# Substitutions in a minibinder for a DUF1850 protein

The surface this binder covers is a stretch of β-strands and adjoining loops, mixing aromatic and polar side chains, on a DUF1850 domain-containing protein from Aliicoccus persicus. Every structure and binding effect described here is computed, not measured.

Target sequence: MLLFVFVYPFKQVVFEAEGYDNLYLFPGSFELHWVHSIEKEEWFEVYEVVDDSLLLSTSHFKTFGAGVPATSDKETYIEDGYVVYVIENQYEDMHLNVSKNVDTKVIQGDDEYLLYDWFDSYVSVKISIKRVPRIFRF

Starting 80-residue binder: DEEEKLKIALKAAEKAAKEIAKKYGYDEKKAKLELLGEPSNRYGDMWNFFFKLEVEDNVYEIQVFVKNEEVVSVGANKIQ

Backbone model:
Amino acid sequence: MLLFVFVYPFKQVVFEAEGYDNLYLFPGSFELHWVHSIEKEEWFEVYEVVDDSLLLSTSHFKTFGAGVPATSDKETYIEDGYVVYVIENQYEDMHLNVSKNVDTKVIQGDDEYLLYDWFDSYVSVKISIKRVPRIFRF
Amino acid sequence: DEEEKLKIALKAAEKAAKEIAKKYGYDEKKAKLELLGEPSNRYGDMWNFFFKLEVEDNVYEIQVFVKNEEVVSVGANKIQ
């Protein structure tokens, strides 16, 4: 019975880019973080897995520079010094660029993944839900 | 169309990235801006751009987020 767990395809969050090894997460909530060293500001987004889709629940950020007056707001609030936008959009996949200079990382529970350990800077990484045997995680 | 959306977002991002030079007290006209890699459109409505900003003897990496046509955030890291 337990041996089946490693070879049966199970829903996982997959980070992939052409020419790179995949990063796999368990199919649950995770956060995407990045930090700019000069301003030392942390940005993060909260994602959930709903069926075979990614649900972006909230985005947390501070605004600098040009384009400041975003006066049309949906549900927003302030928490711990961040402006929090309630988004609640579902996506089959998404893409992000990685940079070691902004410490792009993924946090899921107690696990932390520095994306620069997996993908070179400025590579476009696709994030999606796929059914993959757990044996590929190791 | 996606190409047109990218052009609009890129112009907004370039303007914001060049203004970082002015924010740090440099002459904006002396700054060289170069797009790094391929921009990504995370959700179909938010572009992420990385630029290299060179001004005098300094090099910065600038990250700009543009939602639709509006710059949402600009961040900078000195890399040289």

Each candidate carries substitutions in the binder and is compared with the best design so far, initially the starting sequence.

## L36F

The binder's Leu36, in a loop, rests against the target's Tyr122. Does phenylalanine make a better partner?

Result: The candidate is less likely to bind, by the model, and is dropped. It cannot be placed reliably on the target, so no contacts explain the loss.

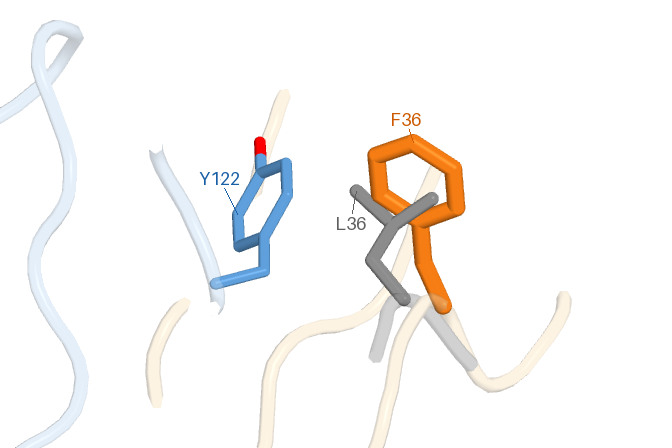
L36F beside the target's Tyr122, with the old side chain gray, the new one orange and target residues blue. These views use one predicted model apiece and draw its polar contacts as dashes; the text goes by what most predictions agree on, which may be fewer bonds.

## K29D

Lys29, in a binder loop, has no lasting contact with the target. What does reversing its charge do?

Result: The prediction is essentially unchanged, and lysine stays. Aspartate also makes no consistent contact, which probably explains the indifference.

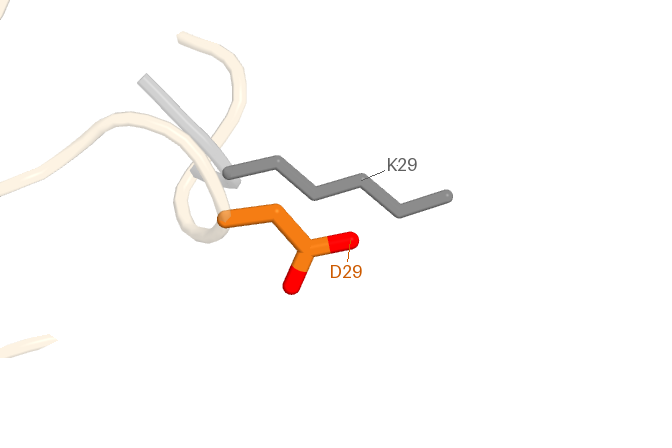
K29D, with no target residue near enough to draw.

## Y43F

On strand 2, the binder's Tyr43 hydrogen-bonds to the target's Glu45 and Tyr47 and lies against Leu56, Tyr91 and Met94. Does its hydroxyl matter?

Result: The candidate comes out level in the prediction, and tyrosine is retained. Phenylalanine loses the hydrogen bonds but touches the target's Tyr47, Leu56, Tyr91 and Met94, so the ring seems sufficient in this arrangement.

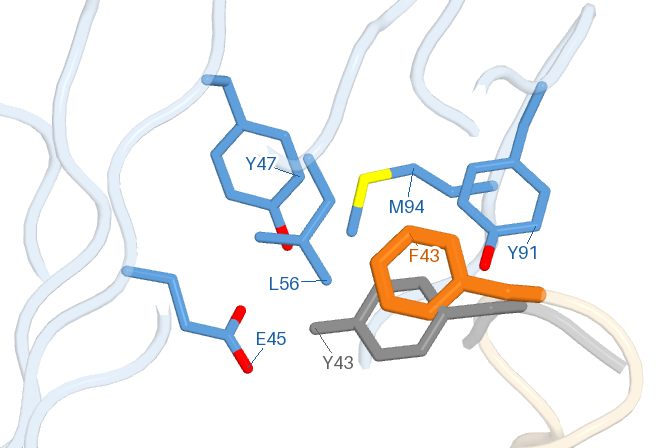
Y43F with the target's Glu45, Tyr47, Leu56, Tyr91 and Met94.

## L36Y

How does tyrosine fare in place of the binder's Leu36, next to the target's Tyr122?

Result: It comes out behind in the prediction and is discarded. Again no dependable complex emerges. Perhaps this loop accommodates a branched side chain more easily than a ring.

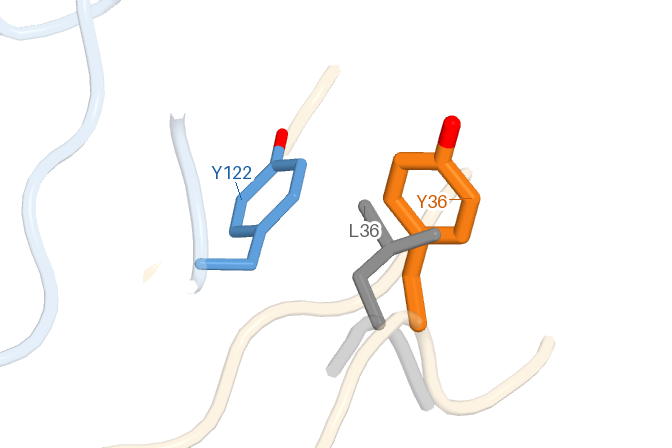
L36Y beside the target's Tyr122.

## R42E

The binder's Arg42, on strand 2, touches the target's Trp34 and Met94 and forms a salt bridge with Glu45. What happens with a negative charge here?

Result: By the model, binding is about as likely as before, and arginine stays. Glutamate sits near the like charge of the target's Glu45 but hydrogen-bonds to Tyr47. New contacts from the binder's Gln63 and Phe65 may offset the lost salt bridge.

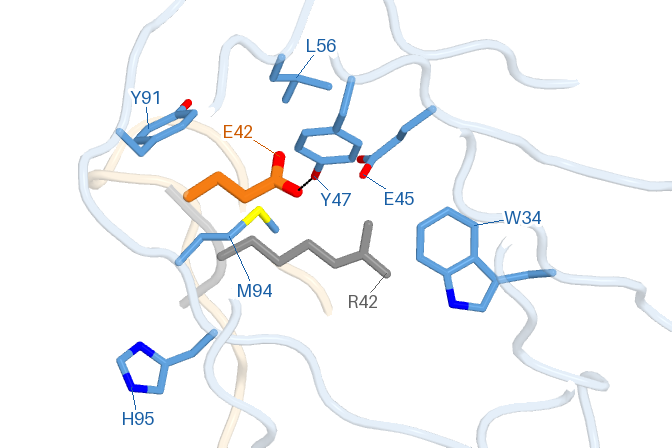
R42E with target residues including Trp34, Glu45, Tyr47 and Met94.

## N48Q

Asn48, on the binder's strand 3, only grazes the target's Asn97. What does an extra methylene change?

Result: This candidate comes out ahead in the prediction and becomes the best design so far. Gln48 lies against the target's Asn97 and hydrogen-bonds to its backbone, probably because the amide now reaches farther. The binder's Arg42 also gains a hydrogen bond to the target's His95 backbone.

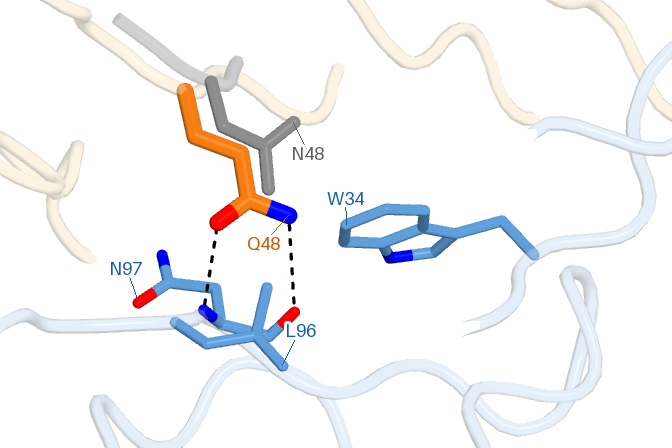
N48Q with the target's Trp34, Leu96 and Asn97.

## Q48Y/E70H/A76N

The binder's Gln48 bonds to the target's Asn97 backbone. On strand 5, its Glu70 touches the target's Pro69, and its Ala76 pairs backbone to backbone with the target's Ile38. What follows when all three change?

Result: The candidate is far less likely to bind, by the model, and is rejected. Its placement is too uncertain to read contacts from, and no single substitution can be blamed.

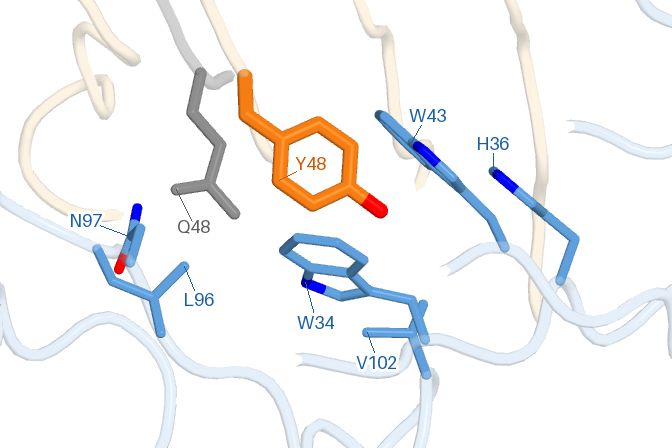
Q48Y with target residues including Trp34, Leu96 and Asn97.

## Q63E

Gln63, on the binder's strand 4, brushes the target's Trp34 and Val102. Does an acid suit this spot?

Result: The prediction puts it behind, so glutamine remains. Glu63 touches and hydrogen-bonds to the target's His36, but the binder's Arg42 loses its bonds to Tyr47 and the His95 backbone of the target. A charge may also be costly to bury beside nonpolar groups.

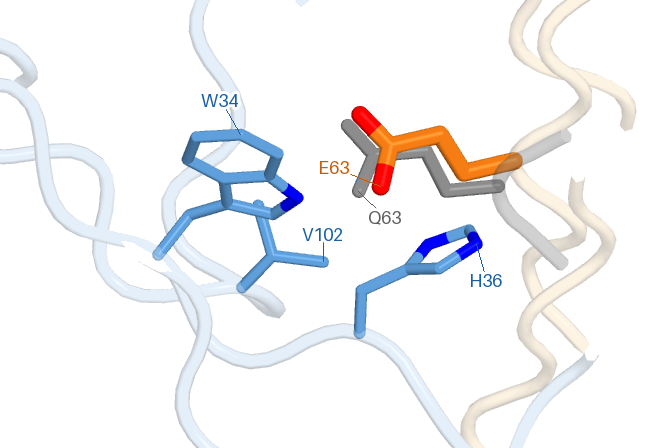
Q63E with the target's Trp34, His36 and Val102.

## G75N

The binder's Gly75, on strand 5, makes slight contact with the target's His36 and Ser37. What does adding a polar side chain do?

Result: Binding becomes less likely, by the model, and glycine is kept. Asn75 meets the target's His36 and hydrogen-bonds to it, while the binder's Arg42 loses its bond to the target's His95 backbone. Space here may be tight.

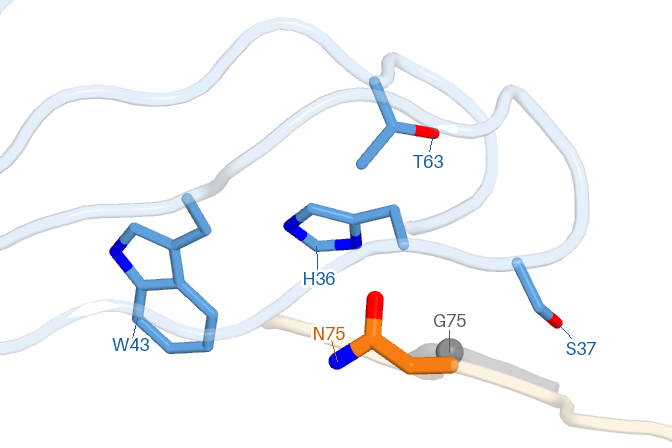
G75N with the target's His36, Ser37, Trp43 and Thr63.

## Y24V

Tyr24, on the binder's first helix, leans on the target's Ile38. How does the smaller valine compare?

Result: The two finish about even in the prediction, and tyrosine stays. Valine hardly reaches the target's Ile38, suggesting that this contact contributes little.

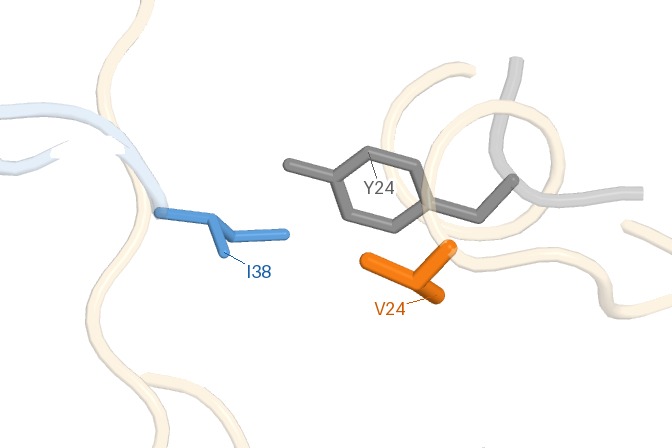
Y24V beside the target's Ile38.

## S40I

On strand 2, the binder's Ser40 skims the target's His95, Leu96, Asn97 and Ser124. What happens with a larger, nonpolar residue?

Result: The candidate is more likely to bind, by the model, and is carried forward. Ile40 settles against the target's His95 and Asn97, and the binder's Val72 gains contact with the target's Phe61. Isoleucine favors strands and plausibly fills space that serine leaves open.

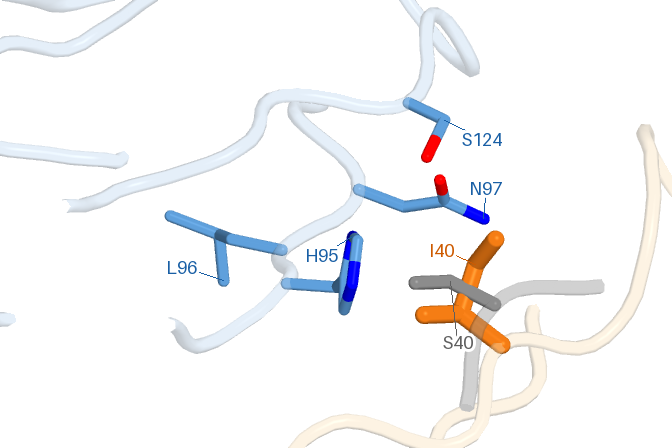
S40I with the target's His95, Leu96, Asn97 and Ser124.

## Y24K/Q63F/G75T

The binder's Tyr24 now touches the target's Ile38 and hydrogen-bonds to Glu39. Its Gln63 lightly contacts the target's Trp34, His36 and Val102, and its Gly75 grazes His36. How do these substitutions fare together?

Result: They come out far behind in the prediction, and none is kept. Lys24 has no regular partner, Phe63 meets the target's Trp34 and Val102, and Thr75 meets His36. The binder's Arg42 loses its backbone pairing with the target's His95. Crowding is possible, but the individual effects cannot be separated.

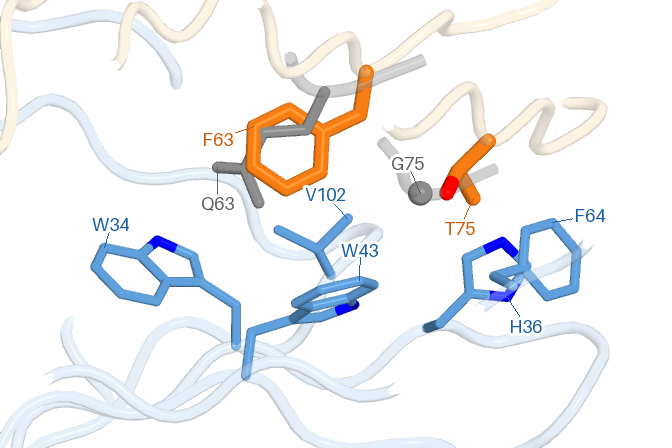
Q63F and G75T with target residues including Trp34, His36 and Val102.

## Q63M/K67E/N77E

The binder's Gln63 still skims the target's Trp34, His36 and Val102, and its Lys67, also on strand 4, brushes Tyr85. On strand 5, its Asn77 hydrogen-bonds to the target's Ser37 and the Asn101 backbone. What do a methionine and two glutamates bring?

Result: Together they come out ahead in the prediction, giving a new best design so far. Met63 lies against the target's Trp34. Glu67 hydrogen-bonds to the target's Ser72 and Tyr85 and forms a salt bridge with Lys74, despite nearby Asp73. Glu77 bonds to the target's His36 and Ser37 and touches Asn101 and Val102. These contacts apparently outweigh the loss of Gln48's bond to the target's Asn97, though the credit belongs to the set.

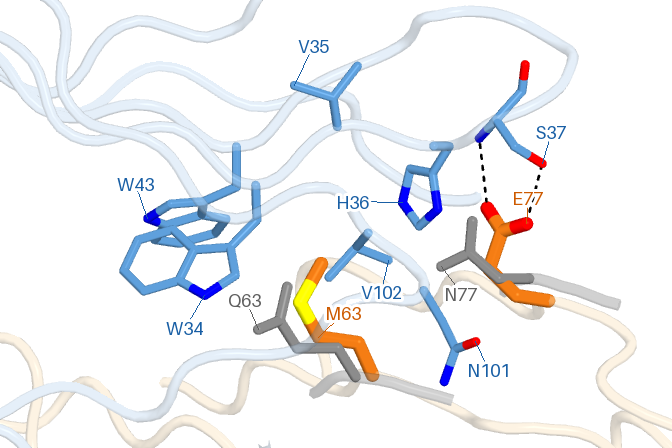
N77E and Q63M with target residues including Trp34, His36, Ser37, Asn101 and Val102.

## Y43F

The binder's Tyr43 now sits among the target's Trp43, Leu56, Ser59, Tyr85 and Ile87, hydrogen-bonding to Ser59. Does its hydroxyl matter in these surroundings?

Result: This time phenylalanine makes binding less likely, by the model, and is not adopted. It keeps most contacts but loses the target's Trp43 and the Ser59 bond, and the binder's Glu67 loses its salt bridge. The hydroxyl's value seems to depend on where the ring sits.

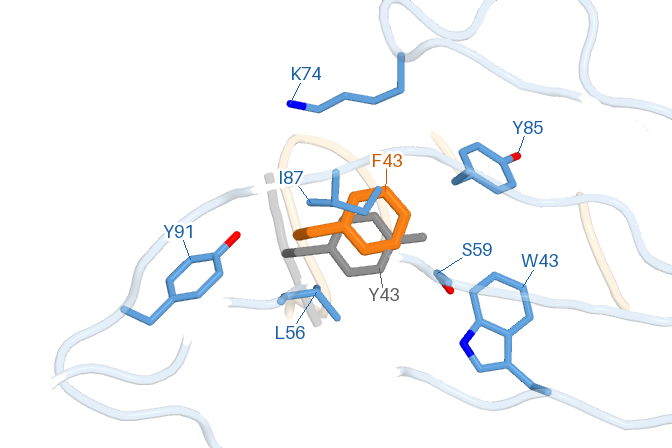
Y43F with target residues including Trp43, Leu56, Ser59, Tyr85 and Ile87.

## Y43L

Can leucine stand in for the binder's Tyr43, between the target's Trp43, Leu56, Ser59, Tyr85 and Ile87?

Result: The candidate falls far behind in the prediction and is set aside. The binder shifts, and Leu43 touches the target's Tyr91 and Met94 instead. Since phenylalanine largely holds its place, the aromatic ring probably helps fix the binder's position.

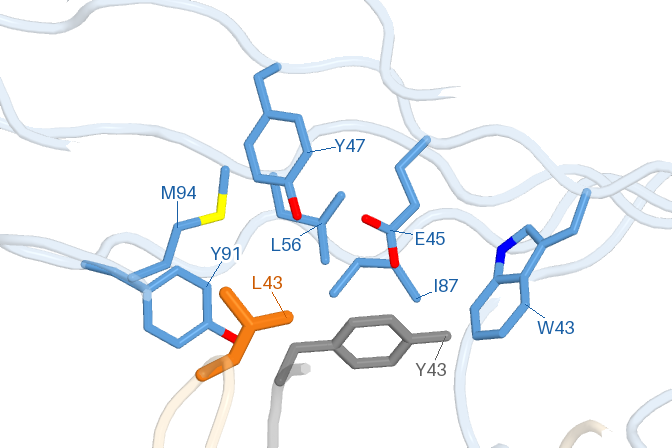
Y43L with target residues including Trp43, Leu56, Ile87, Tyr91 and Met94.

## L36Y

The binder's Leu36 still rests on the target's Tyr122. How does tyrosine do in the current design?

Result: By the model, it is much less likely to bind, so leucine stays. Tyr36 keeps the contact, but the binder's Glu70 loses its hold on the target's Ala70 and Thr71 backbone. The local contacts do not explain so large a drop.

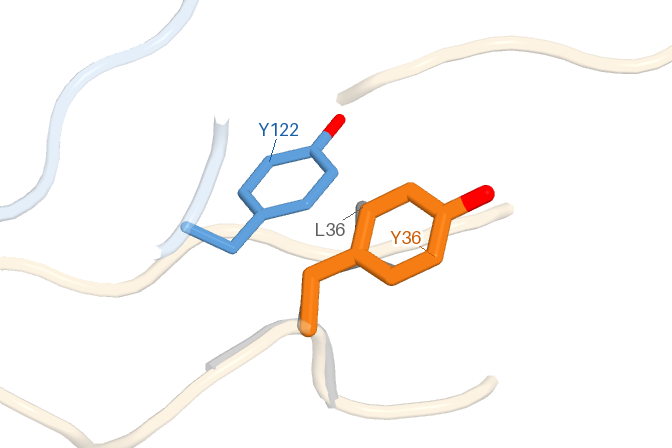
L36Y beside the target's Tyr122.

## Y43F/V71L/G75N

The binder's Tyr43 bonds to the target's Ser59, its Val71 on strand 5 has no regular partner, and its Gly75 grazes the target's His36. What is the effect of replacing all three?

Result: The combination comes out behind in the prediction and is dropped. Phe43 lacks the Ser59 bond, Leu71 finds no lasting contact, and Asn75 hydrogen-bonds to the target's Ser37. Y43F and G75N have each lost ground alone, so either could contribute.

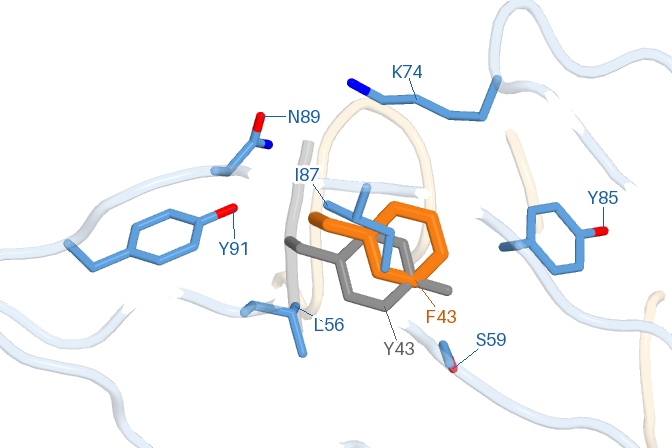
Y43F with target residues including Leu56, Ser59, Tyr85 and Ile87.

## N41Y

Asn41, on the binder's strand 2, just reaches the target's His95. What difference does a large ring make?

Result: The prediction hardly moves, and asparagine remains. Tyrosine touches the target's His95 just as lightly, suggesting that this side chain points away from the interface.

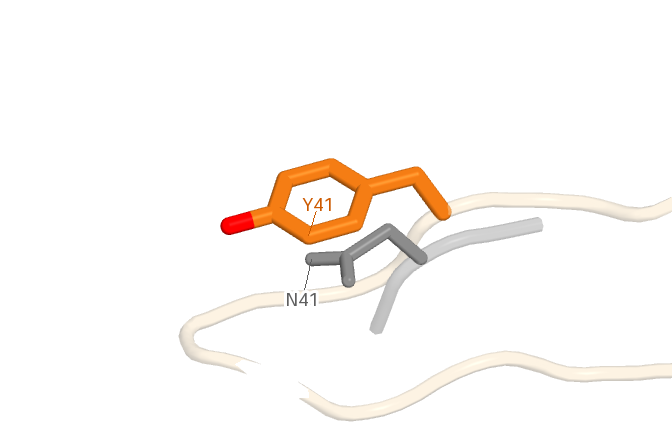
N41Y, with no target residue near enough to draw.

## Q48W

The binder's Gln48 now lies against the target's Trp34. How does a second tryptophan fare there?

Result: The candidate is far less likely to bind, by the model, and glutamine is kept. Trp48 touches the target's Trp34, but the binder's Arg42, Met46 and Glu67 lose interactions with the target's Trp34, Trp43 and Tyr85, respectively. The bulky ring probably displaces its neighbors.

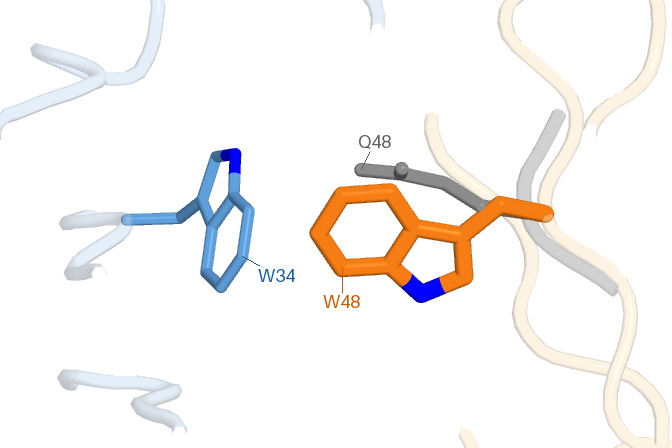
Q48W beside the target's Trp34.

## The final design

The best design overall carries S40I/N48Q/Q63M/K67E/N77E. It comes out far ahead of the starting binder in the prediction, with a confidently modelled interface.

Final sequence: DEEEKLKIALKAAEKAAKEIAKKYGYDEKKAKLELLGEPINRYGDMWQFFFKLEVEDNVYEIMVFVENEEVVSVGAEKIQ

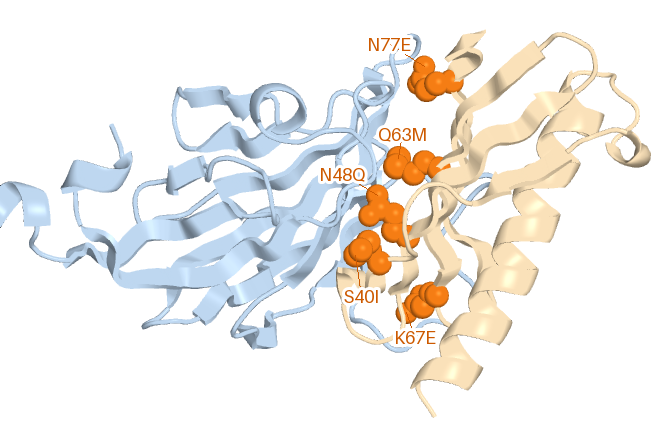
The final complex, with the target pale blue, the binder pale orange and side chains that differ from the start as orange spheres.

## What this target wants from a binder

The predictions favor moderately sized side chains at the center of the interface: binder Ile40 against the target's His95 to Asn97, and binder Gln48 beside the target's Trp34. Binder position 43 does best as tyrosine, with its ring near the target's Tyr85 and Ile87 and its hydroxyl on Ser59.

Binder Met63, Glu67 and Glu77 are favored as a group, offering a flexible nonpolar chain to the target's Trp34 and acids to its Lys74 and His36 regions. The binder's Phe50 and Glu61 also engage the target's Ser99 and Tyr122 in both the starting and final designs, although neither is varied.

The predictions favor keeping leucine at binder position 36 and glycine at 75. They argue against aromatic rings at 36 and 48, leucine at 43 and glutamate at 63, while the single substitutions at 24, 29, 41 and 42 make little difference. A new hydrogen bond or a bigger ring is not enough by itself: several candidates gain one, lose contacts elsewhere and come out behind in the prediction.